Tuning a minibinder against an archaeal acylphosphatase

The target was an acylphosphatase from Archaea: MTDCVKTAIIRIGWGTLDEELITAEVRFSGKVQGVNFRRNASYVSARYGVTGWIRNAEDGTVEACFSGTKTSVMEVIRECRDLPGAMVSGSQVRLANYTDYREFSIRR

The starting design was a 93-residue minibinder: LSPAQRKVIEATRRRLEENAGGRYEVESVTIERGSDGEDILNVILLVPADISNKEYDRINDESMSIIEESIRDRPELKAVGEPSPSLQINRKQ

Modelled complex:
Amino acid sequence: MTDCVKTAIIRIGWGTLDEELITAEVRFSGKVQGVNFRRNASYVSARYGVTGWIRNAEDGTVEACFSGTKTSVMEVIRECRDLPGAMVSGSQVRLANYTDYREFSIRR
Amino acid sequence: LSPAQRKVIEATRRRLEENAGGRYEVESVTIERGSDGEDILNVILLVPADISNKEYDRINDESMSIIEESIRDRPELKAVGEPSPSLQINRKQ
Repeated sequence: MTDCVKTAIIRIGWGTLDEELITAEVRFSGKVQGVNFRRNASYVSARYGVTGWIRNAEDGTVEACFSGTKTSVMEVIRECRDLPGAMVSGSQVRLANYTDYREFSIRR
Repeated sequence: LSPAQRKVIEATRRRLEENAGGRYEVESVTIERGSDGEDILNVILLVPADISNKEYDRINDESMSIIEESIRDRPELKAVGEPSPSLQINRKQ
């Protein structure tokens, strides 16, 4: 077992589900700046209980860090590829050890 | 690169290619040192420009699982630098 992995215990129906807490470092490419991407991503993150941060990068991409359960983080990433007004041409997703953030923040 | 790191690169590429079924191409599978000093198993795939977002997401989920399993299947990596998985999927121009 990877020793520093935190686990959230989720009870579903008649069972108990341990779900790994992760951090995903993501870079979104395409028409992603100037289209409310960061604000819309923060709303998506809040719905899934995902914390972290998001910012515009100098190269025209959007960088984000999403922390939460693996399921929630992957759902946030998936929804971010479909945000209104944006045209996401691709993304890079790196899975990393969990970093605990208190909130999801928009960085300049 | 250690022998274990070379083997995980080869195994990951092979498994990704076996899974592709014409839906994507494996552009590269490498191990790189990240800015934080951590080794990264970096995979780049190419998909058709007109692929739907749903199929993009499916390829992403399948491929990330393959990368993670390839690392997990080789516990000897812990002694020489277990890489974190990274997946980039680019649409063809």

The site consisted of a target strand running from Val88 to Leu95 and a neighbouring helical surface bearing Lys70, Met74, Arg78, Arg81 and Asp82. The binder's third strand paired with that strand through backbone hydrogen bonds, while its second helix lay across both parts of the site. All structures and rankings here were computed, and none was checked by experiment. Each step was made on the best design so far, the current lead, and compared with it.

The first step, Met64→Asp/Lys78→Arg, ranked far lower than the starting design, and no reliable binding pose emerged. Met64, on the binder's second helix, had rested against the target's Val93 and Leu95, whereas Lys78, on its third helix, had no stable target contact. Putting a short, charged side chain against a hydrophobic patch was the likelier problem, though this step alone could not establish that.

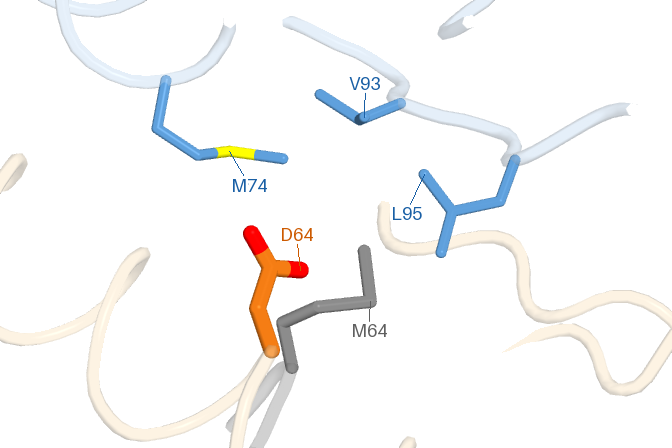
Met64→Asp beside the target's Met74, Val93 and Leu95, with the old side chain in gray, the new one in orange and target residues in blue. These views use one predicted model apiece and draw its polar contacts as dashes; the discussion ignores those that don't recur across predictions.

Asp57→His/Leu87→Ile scored far below the current lead. On the second helix, His57 still lay against the target's Arg78 and Arg81 but lacked the salt bridge that aspartate had made to Arg81. On the third strand, Ile87 kept the backbone bond to the target's Val93. Elsewhere, the binder's Tyr56 gained a hydrogen bond to target Ser91, and its Arg91 lost one to the backbone of target Ser89. The missing charge pair may have mattered, as may the branching of isoleucine.

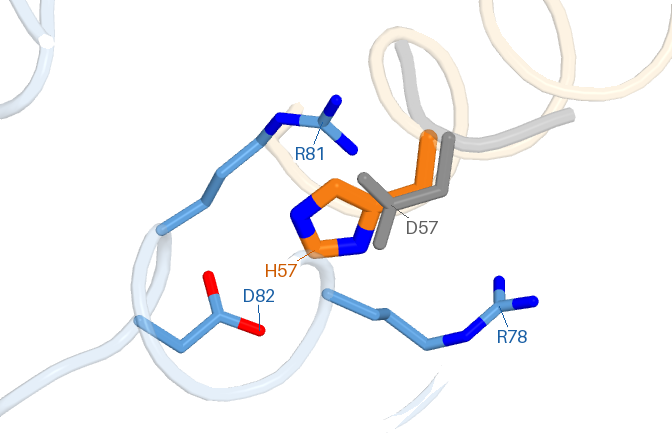
Asp57→His with the target's Arg78, Arg81 and Asp82.

Glu68→Gln/Leu87→Tyr was expected to reduce affinity sharply and gave no dependable pose. Glu68, on the second helix, had formed a salt bridge with the target's Lys70 and leaned on Leu95. Glutamine has a similar shape without the charge, while tyrosine added bulk to the pairing strand. Either could have been responsible.

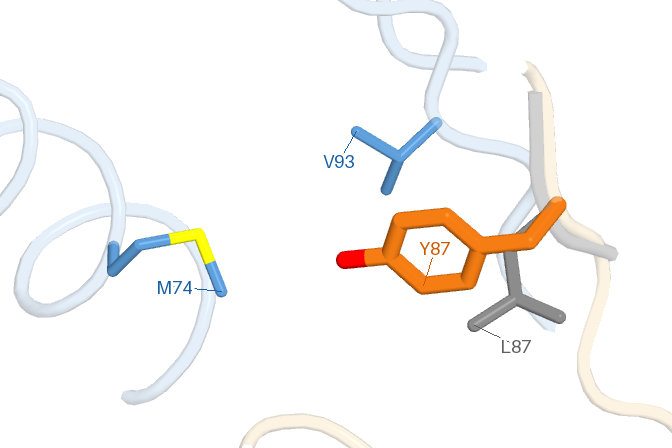
Leu87→Tyr with the target's Met74 and Val93.

Met64→Phe on its own ranked lower. The ring kept the contacts with the target's Val93 and Leu95 and also reached Met74. The binder's Tyr56 again gained its bond to Ser91, but Glu68 came away from Leu95, and Arg91 lost its bond to the Ser89 backbone. A flexible methionine may fit this patch without disturbing its neighbours in a way that a rigid ring cannot.

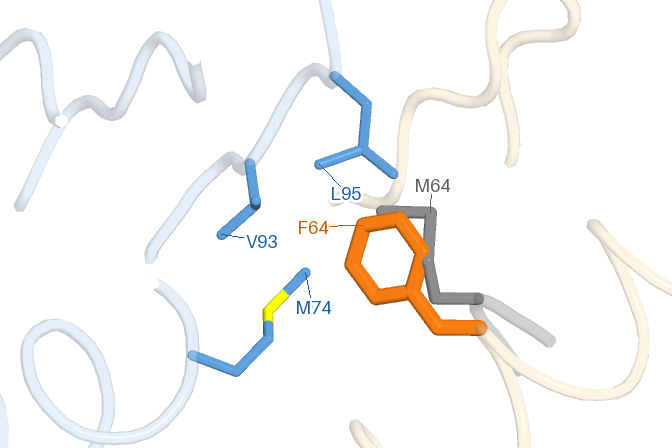
Met64→Phe with the target's Met74, Val93 and Leu95.

With Ser84→Asn, the design scored below the current lead. Ser84, on the third strand, had hydrogen-bonded to the target's Arg94, whereas asparagine only grazed Leu95 and Ala96. The binder's Tyr56 picked up the Ser91 bond here too. The small hydroxyl seemed better placed to meet the arginine than the longer amide.

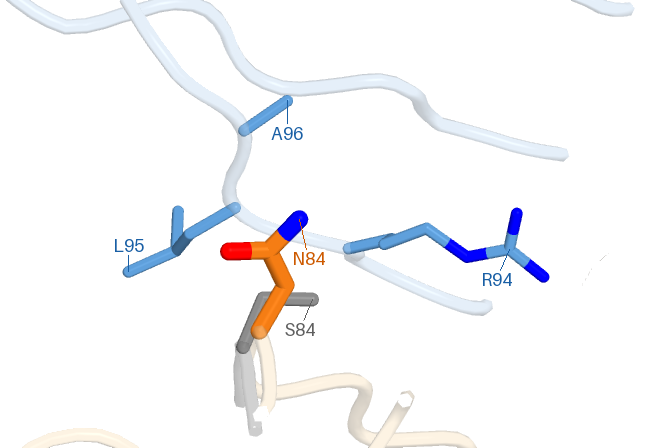
Ser84→Asn with the target's Arg94, Leu95 and Ala96.

Pro85→Lys/Leu87→Ala ranked much lower, with no convincing complex. Both positions lay in the pairing strand, where Pro85 had bonded through its backbone to the target's Leu95 and packed against it, and Leu87 had bonded to Val93. Such bonds need no particular side chain, so the loss may have come from poorer packing or a change in the strand's shape.

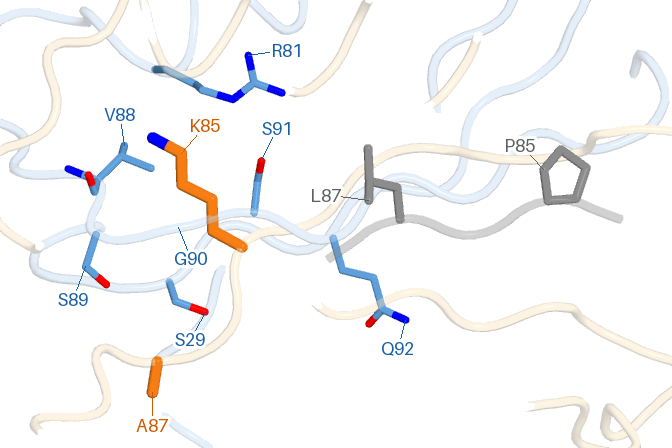
Pro85→Lys/Leu87→Ala laid onto the earlier design's pose, with the target's Ser29, Arg81 and Val88 through Gln92.

Predicted affinity fell steeply with Asn60→Trp/Leu87→Asn, and the model could not settle on a pose. Asn60, on the second helix, had only brushed the target's Arg81 and Val93. Tryptophan might have crowded that space, or a polar residue at 87 might have unsettled the strand, but the two effects could not be separated.

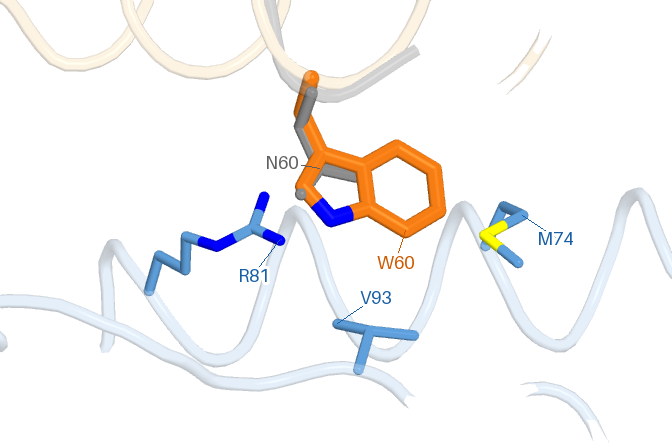
Asn60→Trp laid onto the earlier design's pose, with the target's Met74, Arg81 and Val93.

Glu38→Asn/Asp39→Asn ranked higher and became the current lead. Both residues sat on the binder's second strand. Glu38 had formed a salt bridge with the target's Arg94, which Asn38 scarcely reached, and position 39 had no lasting target contact before or after. The contacts did not explain the gain. Removing two negative charges near the binder's Asp36 may have eased local repulsion, but neither substitution was tried alone.

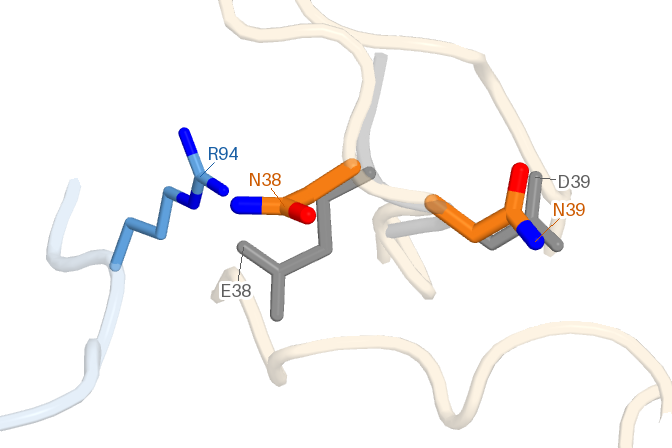
Glu38→Asn/Asp39→Asn with the target's Arg94.

Gly34→Ala scored about level with the new lead and was not kept. Glycine, on the first strand, had made no consistent contact, and the added methyl group came just within reach of the target's Arg94, apparently too lightly to matter.

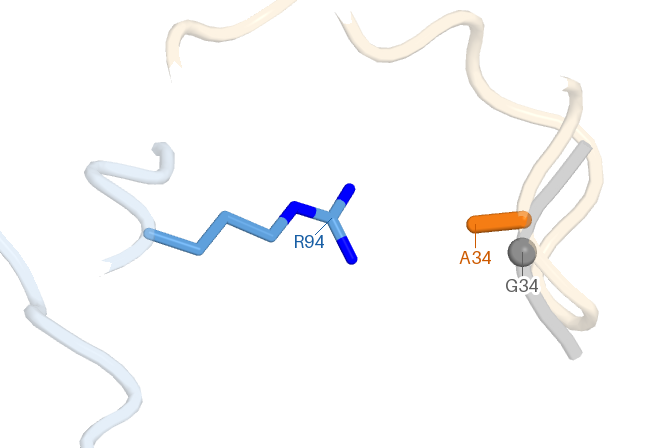
Gly34→Ala with the target's Arg94.

A large drop in rank followed Tyr56→Gln. From the second helix, tyrosine had packed against the target's Arg81 and Gly90 and hydrogen-bonded to the backbone of Ser91. Glutamine made only glancing contact with Arg81 and Ser91. The binder's Ser84 now packed against Arg94, and its Glu68 sat near a like charge, the target's Glu20. Glutamine can form hydrogen bonds, but it probably lacked the reach and flat surface needed to span the target's helix and strand.

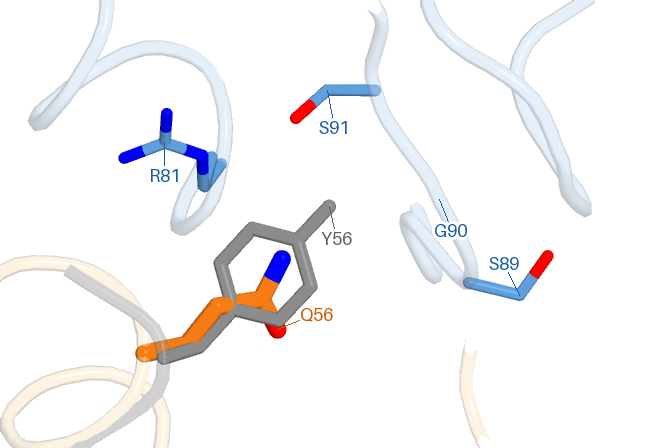
Tyr56→Gln with the target's Arg81, Ser89, Gly90 and Ser91.

The binder's Lys78→Asn left the ranking essentially unchanged and was set aside. Neither side chain engaged the target steadily from the third helix, so losing the charge seemed to cost little.

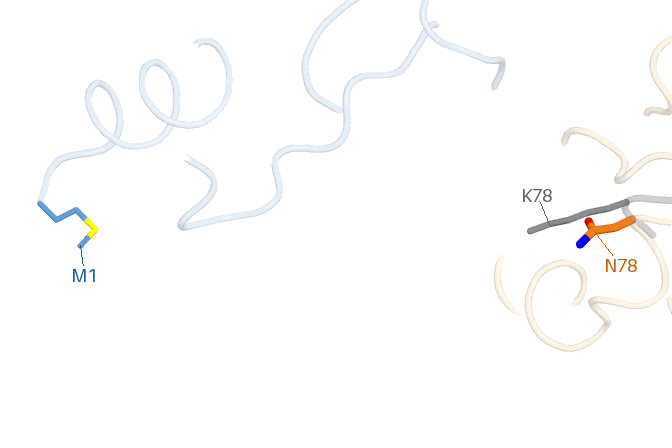
The binder's Lys78→Asn with the target's Met1.

Asp57→Arg/Leu87→Ala came in far below the current lead, without a trustworthy pose. In that lead, Asp57 formed salt bridges with the target's Arg78 and Arg81, so an arginine would be expected to meet repulsion there. Alanine also removed most of the side chain at 87. Every variant at 57 or 87 had fared badly, but always alongside a second substitution, leaving each one's share uncertain.

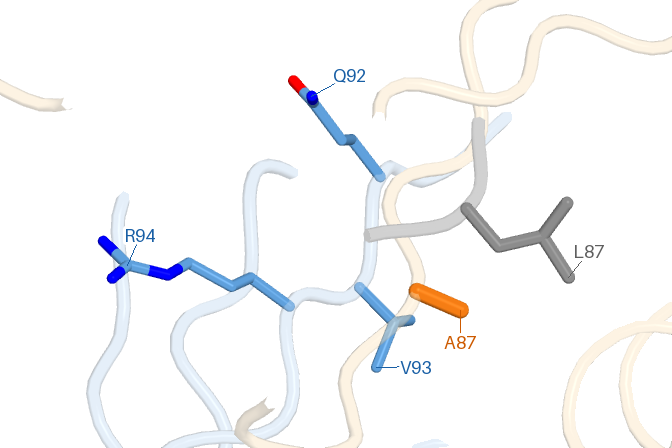
Leu87→Ala laid onto the earlier design's pose, with the target's Gln92, Val93 and Arg94.

The binder's Lys78→Arg, now alone, ranked about the same and was not adopted. Like lysine, arginine found no steady partner on the target. Although the lead had changed since the first step, this pointed to Met64→Asp as the cause of that earlier loss.

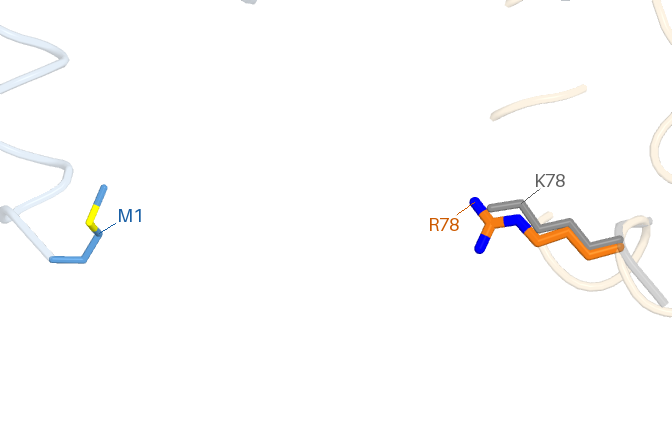
The binder's Lys78→Arg with the target's Met1.

Asp36→Lys was expected to reduce affinity greatly. From a binder loop, aspartate had formed a salt bridge with the target's Arg94. Lysine lost it and only skimmed the target's Glu25, and the bond from the binder's Ser84 to Arg94 disappeared as well. With Glu38 already replaced, Asp36 may have been the main charge holding that arginine in position.

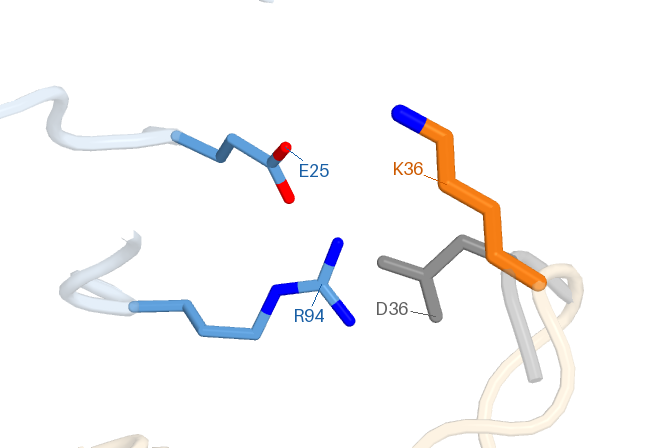
Asp36→Lys with the target's Glu25 and Arg94.

Glu68→Lys also ranked far lower, and no well-defined pose remained. It put a positive charge where glutamate had paired with the target's Lys70 and packed against Leu95. Repulsion was a plausible cause, and a need for negative charge here would also fit the earlier variant containing Gln68.

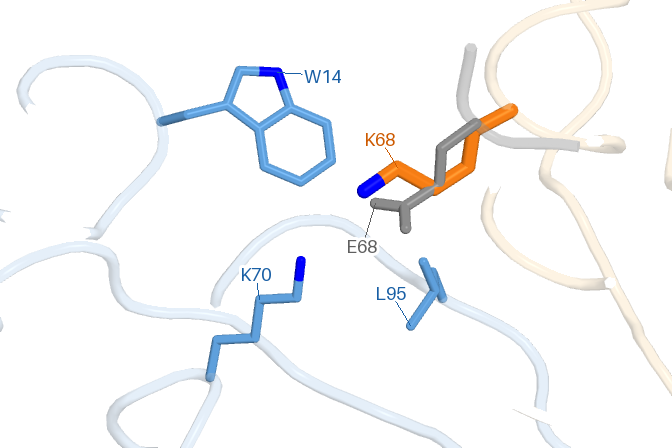
Glu68→Lys with the target's Trp14, Lys70 and Leu95.

Ile89→Val scored far above the current lead and replaced it. The starting design had a backbone bond from this third-strand position to the target's Ser91, but in the lead Ile89 merely grazed Gly90 and Ser91. With valine the bond returned. The binder's Asn60 also began to pack against and hydrogen-bond to the target's Arg81, although Tyr56 lost contact with target Gly90 and Asp57 sat near the like-charged target Asp82. Valine keeps the branching that suits a strand while being one carbon smaller, which may have let the two strands close up.

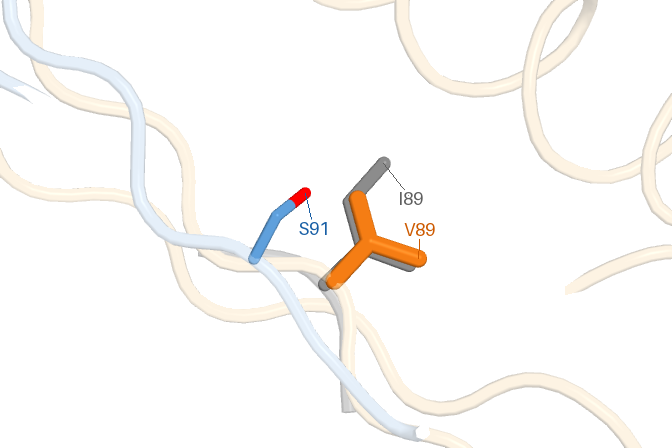
Ile89→Val with the target's Ser91.

Asn60→Phe was expected to enhance affinity further and was carried forward. Phenylalanine gave up the hydrogen bond to the target's Arg81 but still packed against that residue, and it now packed against Val93 too. An aromatic ring suits the space between an arginine and a hydrophobic side chain, and this packing probably outweighed the lost bond. The earlier tryptophan was larger and came with Leu87→Asn, so it had not ruled out a ring here.

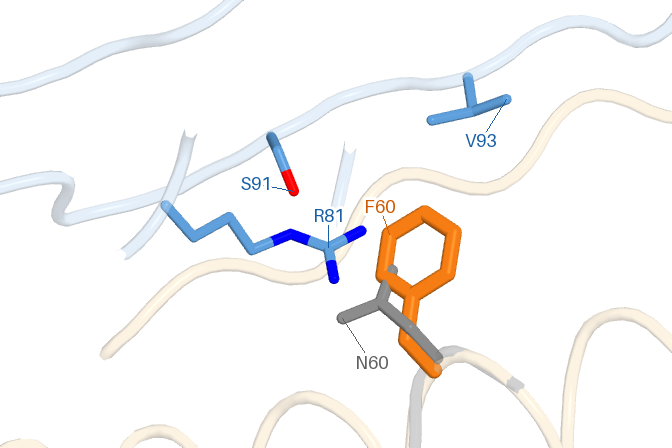
Asn60→Phe with the target's Arg81, Ser91 and Val93.

The best design overall carried Glu38→Asn/Asp39→Asn/Asn60→Phe/Ile89→Val. It ranked far higher than the start, and its interface was predicted with confidence.

Its sequence was: LSPAQRKVIEATRRRLEENAGGRYEVESVTIERGSDGNNILNVILLVPADISNKEYDRIFDESMSIIEESIRDRPELKAVGEPSPSLQVNRKQ

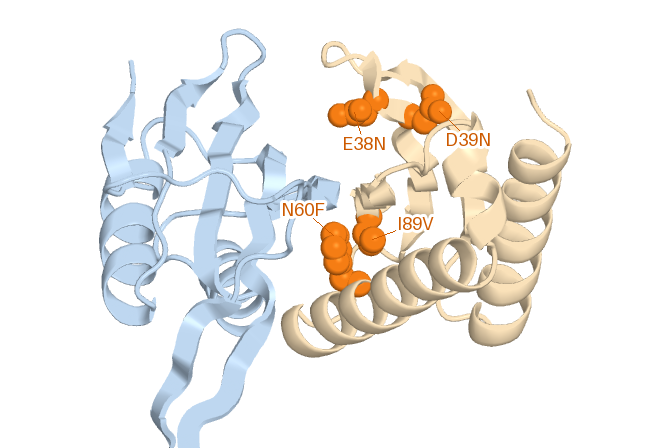
The whole final complex, with the target in pale blue, the binder in pale orange and the side chains that differ from the start as orange spheres.

For this target, the predictions favored a binder strand that paired closely with the target's, joining binder Pro85, Leu87, Val89 and Arg91 to target Leu95, Val93, Ser91 and Ser89. A compact valine was preferred at 89, and leucine remained the safest choice at 87, though it was never changed alone. On the binder's helix, they favored tyrosine at 56 and phenylalanine at 60 against the target's Arg81, with flexible Met64 covering Val93 and Leu95.

Around that core, the predictions favored acids facing the target's basic residues: Asp36 at Arg94, supported by a small Ser84, Glu68 at Lys70, and, less directly tested, Asp57 and Asp61 at Arg81 and Arg78. More acid was not always better, since a neutral pair was preferred at binder positions 38 and 39, and the changes tried at 34 and 78 made little difference. The predictions argued against positive charges facing that basic surface, a charge or a rigid ring at 64, and giving up the aromatic side chain at 56.